Scientist: The target is a bacterial HTH ArsR-type domain-containing protein, possibly just one domain of it, and the binder is an antibody Fv.

Target sequence: MKFEKVDEMAMFYKVIGDPTRVKILYTLLEKEHNVSEIADALEMTPSAISHQLSRLKQFRLVKSKRVGKEIYYSLDDDHVLQIFNLTLEHLEHQ

Starting design: VH: EVQLVESGGGLVQPGGSLRLSCAASGYTIRSYAMHWVRQAPGKGLEWVARVLVRFGEPSYNQKFKGRFTLSVDNSKNTAYLQMNSLRAEDTAVYYCARRFMDWWGQGTLVTVSS VL: DIQMTQSPSSLSASVGDRVTITCRSSQSLLVDPDNYVLHWYQQKPGKAPKLLIYTTSNLQSGVPSRFSGSGSGTDFTLTISSLQPEDFATYFCSQTLDLPYTFGQGTKVEIK

Predicted structure:
Amino acid sequence: MKFEKVDEMAMFYKVIGDPTRVKILYTLLEKEHNVSEIADALEMTPSAISHQLSRLKQFRLVKSKRVGKEIYYSLDDDHVLQIFNLTLEHLEHQ
Amino acid sequence: EVQLVESGGGLVQPGGSLRLSCAASGYTIRSYAMHWVRQAPGKGLEWVARVLVRFGEPSYNQKFKGRFTLSVDNSKNTAYLQMNSLRAEDTAVYYCARRFMDWWGQGTLVTVSS
Amino acid sequence: DIQMTQSPSSLSASVGDRVTITCRSSQSLLVDPDNYVLHWYQQKPGKAPKLLIYTTSNLQSGVPSRFSGSGSGTDFTLTISSLQPEDFATYFCSQTLDLPYTFGQGTKVEIK
Repeated sequence: MKFEKVDEMAMFYKVIGDPTRVKILYTLLEKEHNVSEIADALEMTPSAISHQLSRLKQFRLVKSKRVGKEIYYSLDDDHVLQIFNLTLEHLEHQ
Repeated sequence: EVQLVESGGGLVQPGGSLRLSCAASGYTIRSYAMHWVRQAPGKGLEWVARVLVRFGEPSYNQKFKGRFTLSVDNSKNTAYLQMNSLRAEDTAVYYCARRFMDWWGQGTLVTVSS
Repeated sequence: DIQMTQSPSSLSASVGDRVTITCRSSQSLLVDPDNYVLHWYQQKPGKAPKLLIYTTSNLQSGVPSRFSGSGSGTDFTLTISSLQPEDFATYFCSQTLDLPYTFGQGTKVEIK
């Protein structure tokens, strides 16, 4: 691991280490969702969810695509999925 | 069309228990939060509990201190409120309501009386 | 707990009158910039509450446009621009910022 990655790695985990953002990521494990669907699941406003998604996207934890008039979010790549699944597996052994 | 139908209310003696049901139709409960709200006769509204159904995460009004337990059965599209150690002051109409309490059932009356 | 206080507790008005009901919270209901999680409900005798306005000013689908909401911070208002006979009901505000969620004590609107 390079020195220039230490600060980036620390921030990456800090962004994940929020219960609301964990719930958003958990919602996206199964499939992609638009803002309204995520907001409904967490009982939050669409604007609050959009803010959280913007932060997750900034750190490449999620990605977006336009499908018609809707914007759908998914986990950014397989590495994000693997990190989340390894974390869940570790916690289940506890 | 969205419908929420409460059942399981009735007359019970102090110290008794009841389980209320909220059967949902016209949508899948896993997609939304579910609430229980009560209203004593001639009184205002009192929030009882909420579950974020997708996560199985209940939250309770502390006033009820473990006497009430909220649960869900996704296969039946139904939420439940288990009420234990009932007191006269628990006499109320109990409503279930969807996220942000945007849609309400018609309520079920619980009467706690000697 | 966030306390919700409505004013007045009751009022009498004639059909066609403009009616204003206020709700004050014990702390700001701001959830993100310019959004306050304050909601308004109508309850007719023997019926469940019905959502009128969500997030301060958003009219719920199927609610007549004579109903409107406004406010910020801790002070919020429900307005009925031209009271109709079917608007005889009790009105409640609620907050969904923090648990436990709380309601105002209600305002009973009576038609003269």

Where does the antibody sit?

Colleague: It covers a helical surface and the loop formed by target E43, M44 and T45. I use HC and LC for the antibody's heavy and light chains, each numbered sequentially. HC H35 hydrogen-bonds to target E43 and HC R50 forms a salt bridge with it, while CDR-H2 lies against target K23, Y26, T27 and L42. All the structures and binding outcomes here are predictions, with no experimental measurements behind them.

Scientist: What happens with HC F55->T and HC F100->E?

Colleague: The design ranks far worse and cannot be placed reliably on the target. In the parent sequence, meaning the best design so far, HC F55 rests against target K23, Y26 and L42, and HC F100 against target E43 and M44. Removing both rings probably costs packing, and the new glutamate may repel target E43.

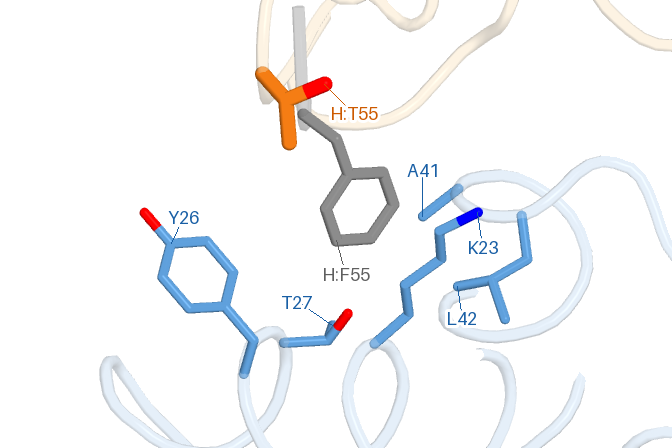
HC F55->T overlaid on the parent pose near target K23, Y26 and L42, with the old side chain gray, the new one orange and the target blue. Throughout, dashed lines are the polar contacts of just the one model drawn; the text follows the consensus of the predictions, so the two can differ.

Scientist: And HC L52->Y with LC N35->S?

Colleague: That is a large predicted loss. Originally HC L52 contacts target L42, and LC N35 hydrogen-bonds to target S47. Tyrosine may be too bulky for the leucine's space, but the new pose is too uncertain to tell.

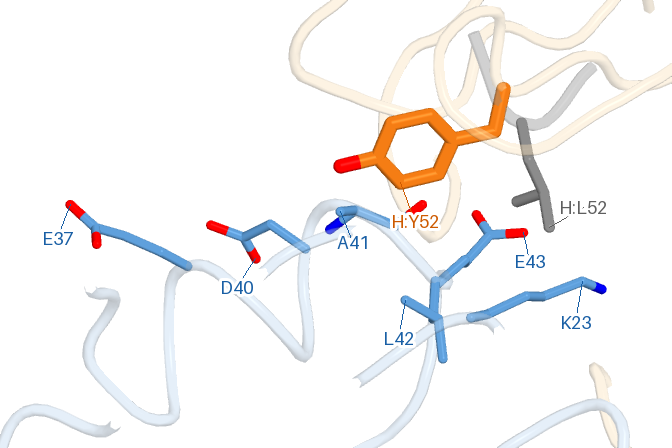
HC L52->Y overlaid on the parent pose near target L42 and E43.

Scientist: How about HC R99->G and LC Y101->E?

Colleague: Predicted affinity decreases sharply, with no trustworthy pose. HC R99 lies along target D40 and E43, forming a salt bridge with D40, while LC Y101 grazes E43. Glycine would remove that side-chain packing, and glutamate would bring negative charge toward an acidic patch.

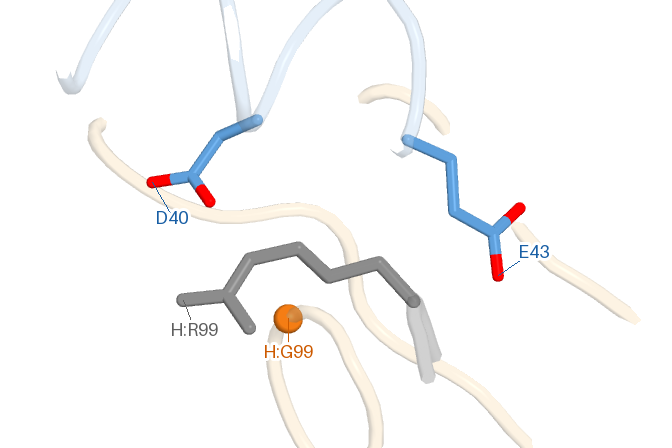
HC R99->G beside target D40 and E43.

Scientist: What do HC D102->E and LC N35->T do?

Colleague: They are predicted to impair binding severely. HC D102 has no stable target contact, and LC N35 hydrogen-bonds to target S47. The new geometry is uncertain, and the old contacts don't explain so large a drop.

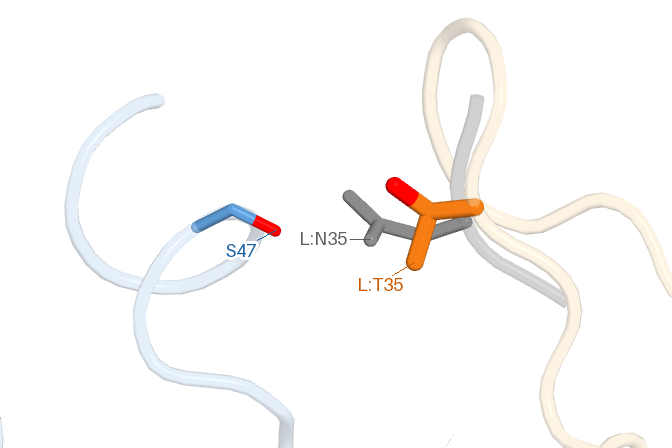
LC N35->T overlaid on the parent pose beside target S47.

Scientist: What about HC S31->G with LC V31->D?

Colleague: This design ranks better and becomes the parent sequence. HC S31 only brushes target D40 and A41, whereas the glycine makes a backbone-to-backbone hydrogen bond with A41. Its flexibility may let CDR-H1 settle closer. LC position 31 has no lasting contact before or after, though an indirect contribution is possible.

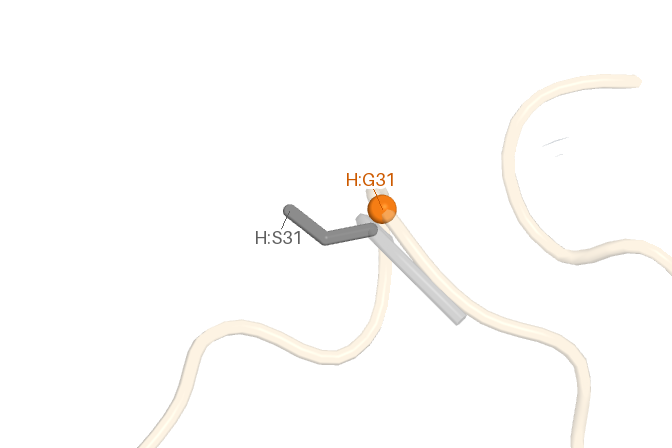
HC S31->G, with no target residue near enough to draw.

Scientist: And HC L52->F with HC F55->Y?

Colleague: It is expected to be a much weaker binder, and its placement is unreliable. Both original side chains meet target L42, and HC F55 also reaches target K23 and Y26. Enlarging the two together may overcrowd that patch.

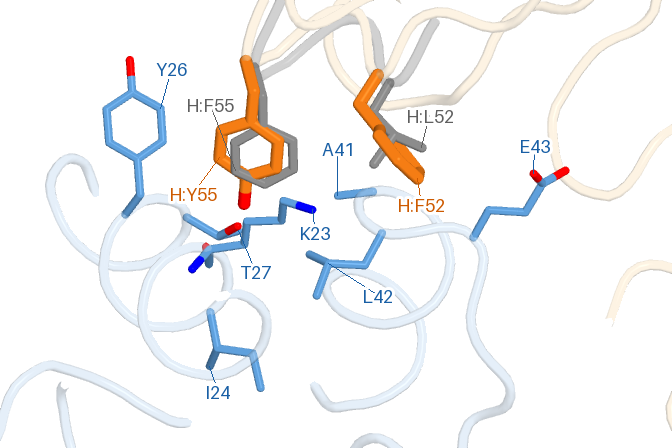
HC L52->F and HC F55->Y overlaid on the parent pose near target K23, Y26 and L42.

Scientist: How do HC R30->D and HC F100->I fare?

Colleague: Predicted affinity decreases. HC position 30 loses its salt bridge to target E30. The isoleucine only skims target E43, giving up the backbone hydrogen bond there and the contact with target M44, and HC R99 also slips off E43. Either mutation could be responsible.

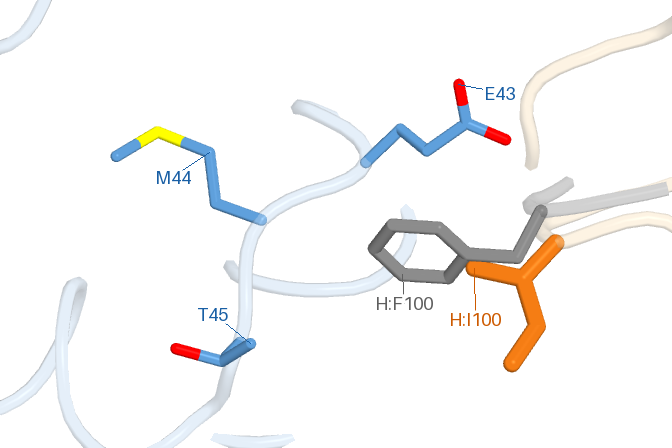
HC F100->I near target E43, M44 and T45.

Scientist: What about HC R54->K with LC N35->F?

Colleague: That ranks worse. The lysine keeps arginine's contact with target T27 but, in this design, loses the salt bridge to target E30. LC N35 touches target T45 and hydrogen-bonds to target S47, whereas phenylalanine merely leans on S47. The ring may fit poorly beside these small polar residues.

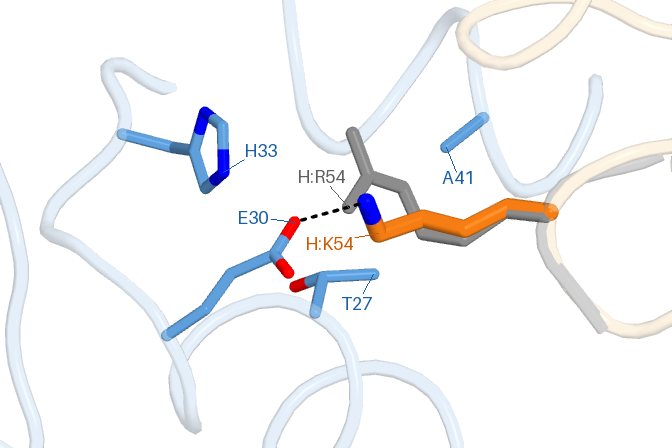
HC R54->K near target T27 and E30.

Scientist: And HC F55->W with LC T55->I?

Colleague: The pair gives a predicted loss. Tryptophan keeps target K23 and Y26 but loses L42, suggesting that the larger ring sits differently. The LC isoleucine gains a contact with target T45, without rescuing the design.

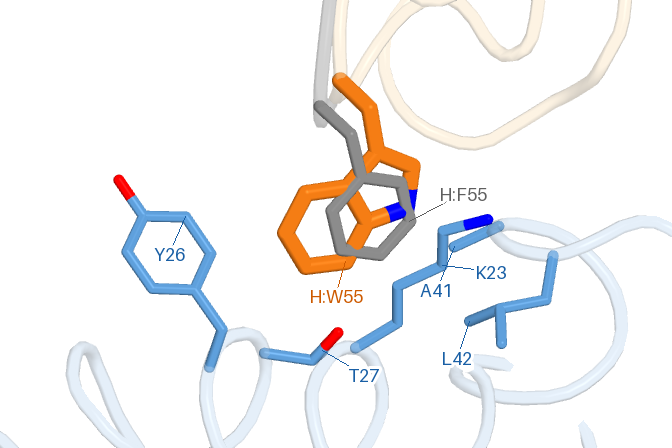
HC F55->W near target K23, Y26 and L42.

Scientist: What comes of HC R99->V and LC P33->Y?

Colleague: Predicted affinity increases, and both mutations join the parent sequence. Valine still lies against target D40 and E43, so the lost salt bridge appears dispensable. LC P33 touches target S47 and A48; tyrosine keeps A48, extends to target H51 and hydrogen-bonds to target Q52. A long ring with a polar tip plausibly suits that helix, though its effect isn't isolated.

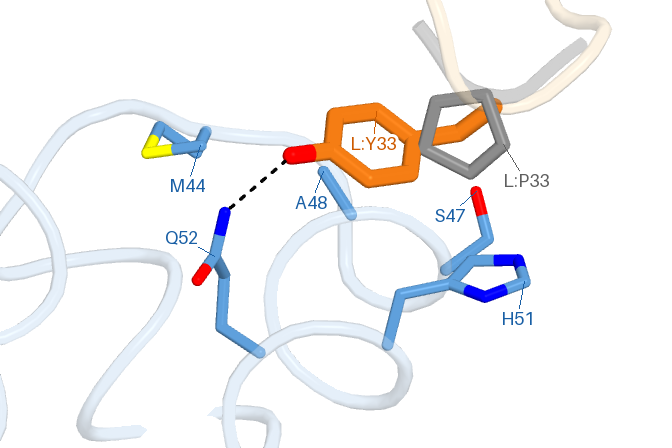
LC P33->Y near target S47, A48, H51 and Q52.

Scientist: How about HC F55->I and HC F100->L?

Colleague: The design ranks far worse. Isoleucine retains target K23, Y26 and L42, and leucine retains target E43 with its backbone hydrogen bond, but loses M44. HC R54 even gains target A41. Flat rings may fill these surfaces better, but the contacts only partly explain the drop.

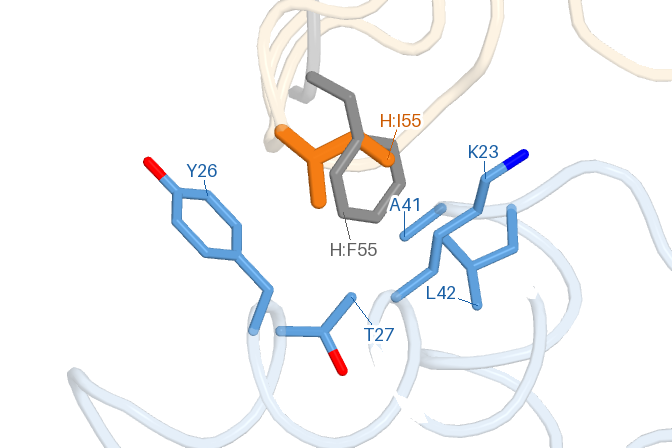
HC F55->I near target K23, Y26 and L42.

Scientist: And HC R54->K paired with LC N35->I?

Colleague: Predicted affinity is about unchanged, so the parent sequence stays. This time lysine keeps both target T27 and the salt bridge to target E30. Isoleucine trades asparagine's hydrogen bonds to target T45 and S47 for packing against S47, which suggests those bonds aren't essential.

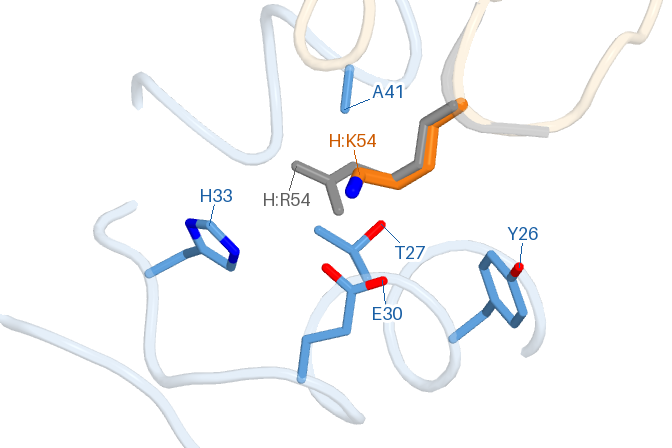
HC R54->K near target Y26, T27 and E30.

Scientist: What do HC R54->H and LC Y33->S do?

Colleague: They are predicted to impair binding. Histidine touches target Y26 and T27 without the bridge to E30, and HC F55 gains T27. Serine keeps target A48 but no longer reaches H51 or Q52, consistent with the tyrosine's length being useful.

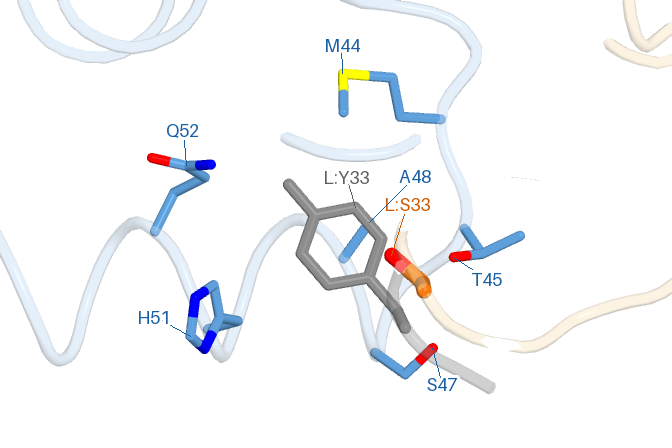
LC Y33->S near target A48, H51 and Q52.

Scientist: What about HC R54->D with HC F55->L?

Colleague: A large predicted loss follows. Aspartate loses target T27 and E30, perhaps repelled by the latter. Leucine contacts target Y26, T27, A41 and L42 but leaves K23, and the salt bridge from HC E57 to target K23 disappears too.

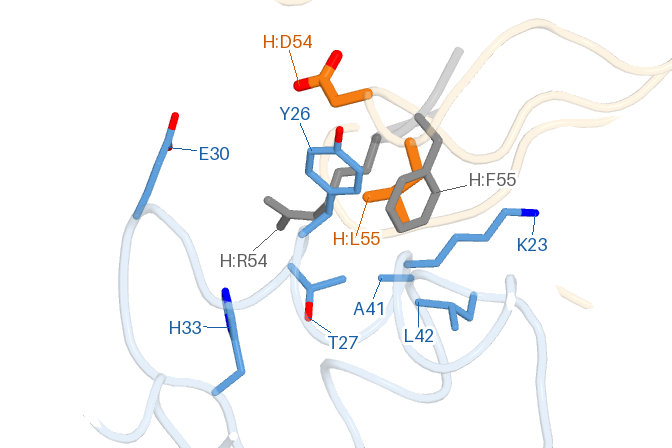
HC R54->D and HC F55->L near target K23, Y26, T27 and E30.

Scientist: And HC F100->G with LC Y101->H?

Colleague: This is expected to be a far weaker binder. Glycine preserves the backbone hydrogen bond to target E43 but has no side chain to cover E43 and M44, so that bond alone seems insufficient. LC position 101 also loses its faint contact with target E43.

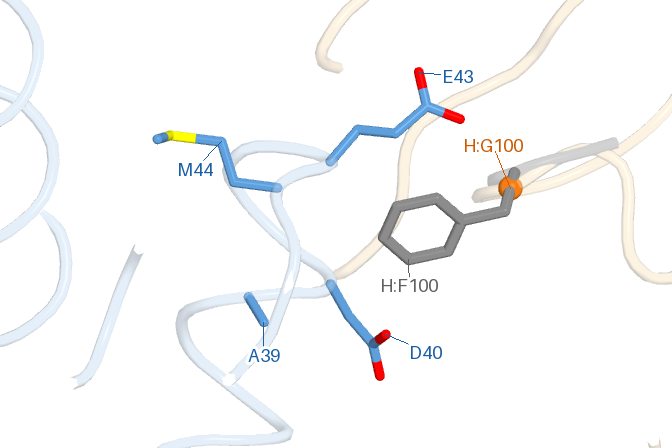
HC F100->G near target D40, E43 and M44.

Scientist: How do HC R54->T and HC F55->H fare?

Colleague: Predicted affinity decreases steeply, and no dependable pose emerges. The parent residues span target K23, Y26, T27, E30 and L42. Smaller, polar replacements probably cover the hydrophobic part of that surface poorly.

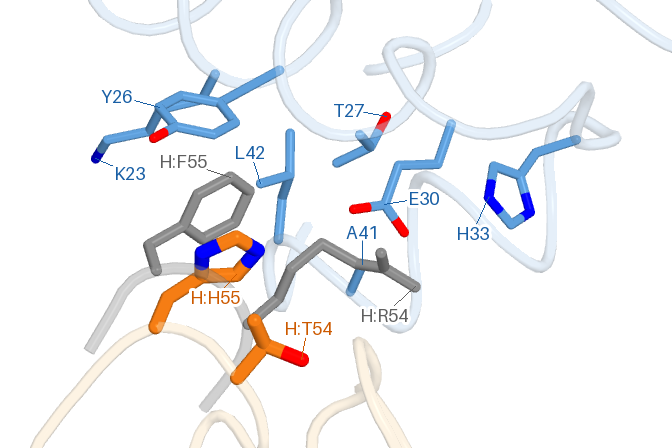
HC R54->T and HC F55->H near target Y26, T27, E30 and L42.

Scientist: What happens with HC M101->L and LC V37->M?

Colleague: They bring a predicted gain, and both enter the parent sequence. HC position 101 gives up a marginal contact with target E43. At LC position 37, methionine settles against target T45, which valine scarcely reaches. LC Y101 now also presses against target E43 and hydrogen-bonds to it, so the pair may subtly reshape the surface around the target loop.

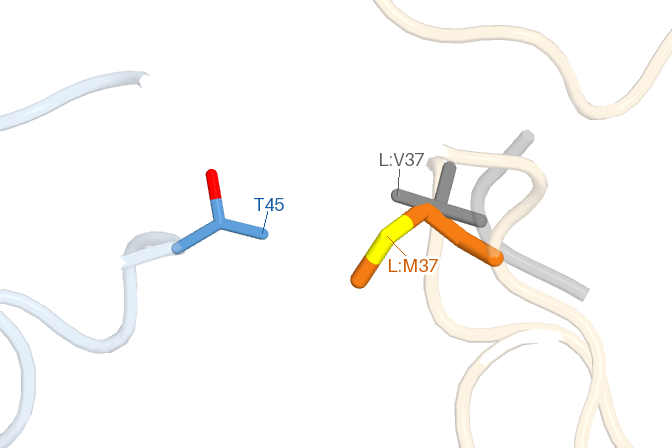
LC V37->M beside target T45.

Scientist: And HC R54->M with HC P58->I?

Colleague: The pair is predicted to improve binding and is carried forward. Methionine gives up the salt bridge to target E30, keeps T27 and adds Y26 and A41, while HC F55 gains target T27 and A41. Broader nonpolar packing may outweigh the lost charge pair. HC position 58 has no persistent contact either way, but replacing proline could alter the loop.

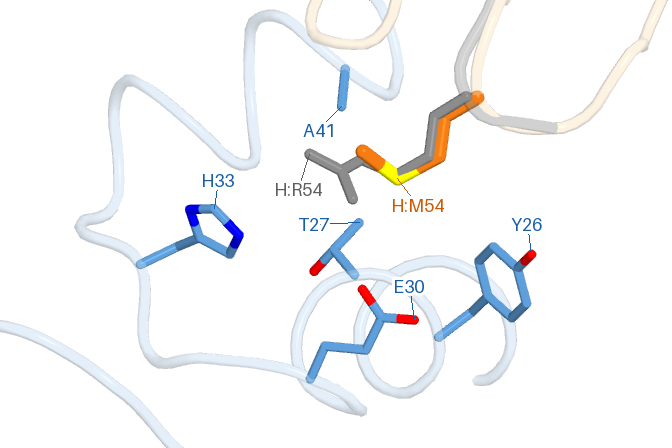
HC R54->M near target Y26, T27, E30 and A41.

Scientist: Which design is best overall?

Colleague: That last one, which ranks far better than the start and has a confidently predicted interface. It carries HC S31->G, R54->M, P58->I, R99->V and M101->L, with LC V31->D, P33->Y and V37->M.

Final design: VH: EVQLVESGGGLVQPGGSLRLSCAASGYTIRGYAMHWVRQAPGKGLEWVARVLVMFGEISYNQKFKGRFTLSVDNSKNTAYLQMNSLRAEDTAVYYCARVFLDWWGQGTLVTVSS VL: DIQMTQSPSSLSASVGDRVTITCRSSQSLLDDYDNYMLHWYQQKPGKAPKLLIYTTSNLQSGVPSRFSGSGSGTDFTLTISSLQPEDFATYFCSQTLDLPYTFGQGTKVEIK

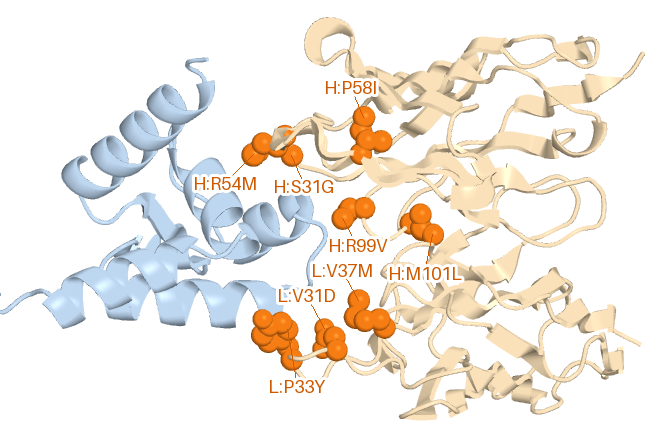
The final complex, with the target pale blue, the binder pale orange and side chains that differ from the start as orange spheres.

Scientist: So what does this target want from a binder?

Colleague: The mutations come in pairs, so individual preferences are inferences. The predictions favor phenylalanine at HC 55, against target K23, Y26 and L42, and at HC 100, against target E43 and M44. The best design surrounds target E43 with polar partners, HC H35, HC R50 and LC Y101, and pairs HC E57 with target K23.

Around that core, they favor glycine at HC 31 for backbone contact, a tyrosine at LC 33 that reaches target H51 and Q52, and flexible nonpolar methionines at HC 54 and LC 37. Salt bridges from HC 54 and 99 appear optional when packing remains. They disfavor replacing either phenylalanine, even with another hydrophobic residue, putting an aromatic ring at HC 52, stripping the side chain from HC 99, or adding acidic residues facing target E30 or E43.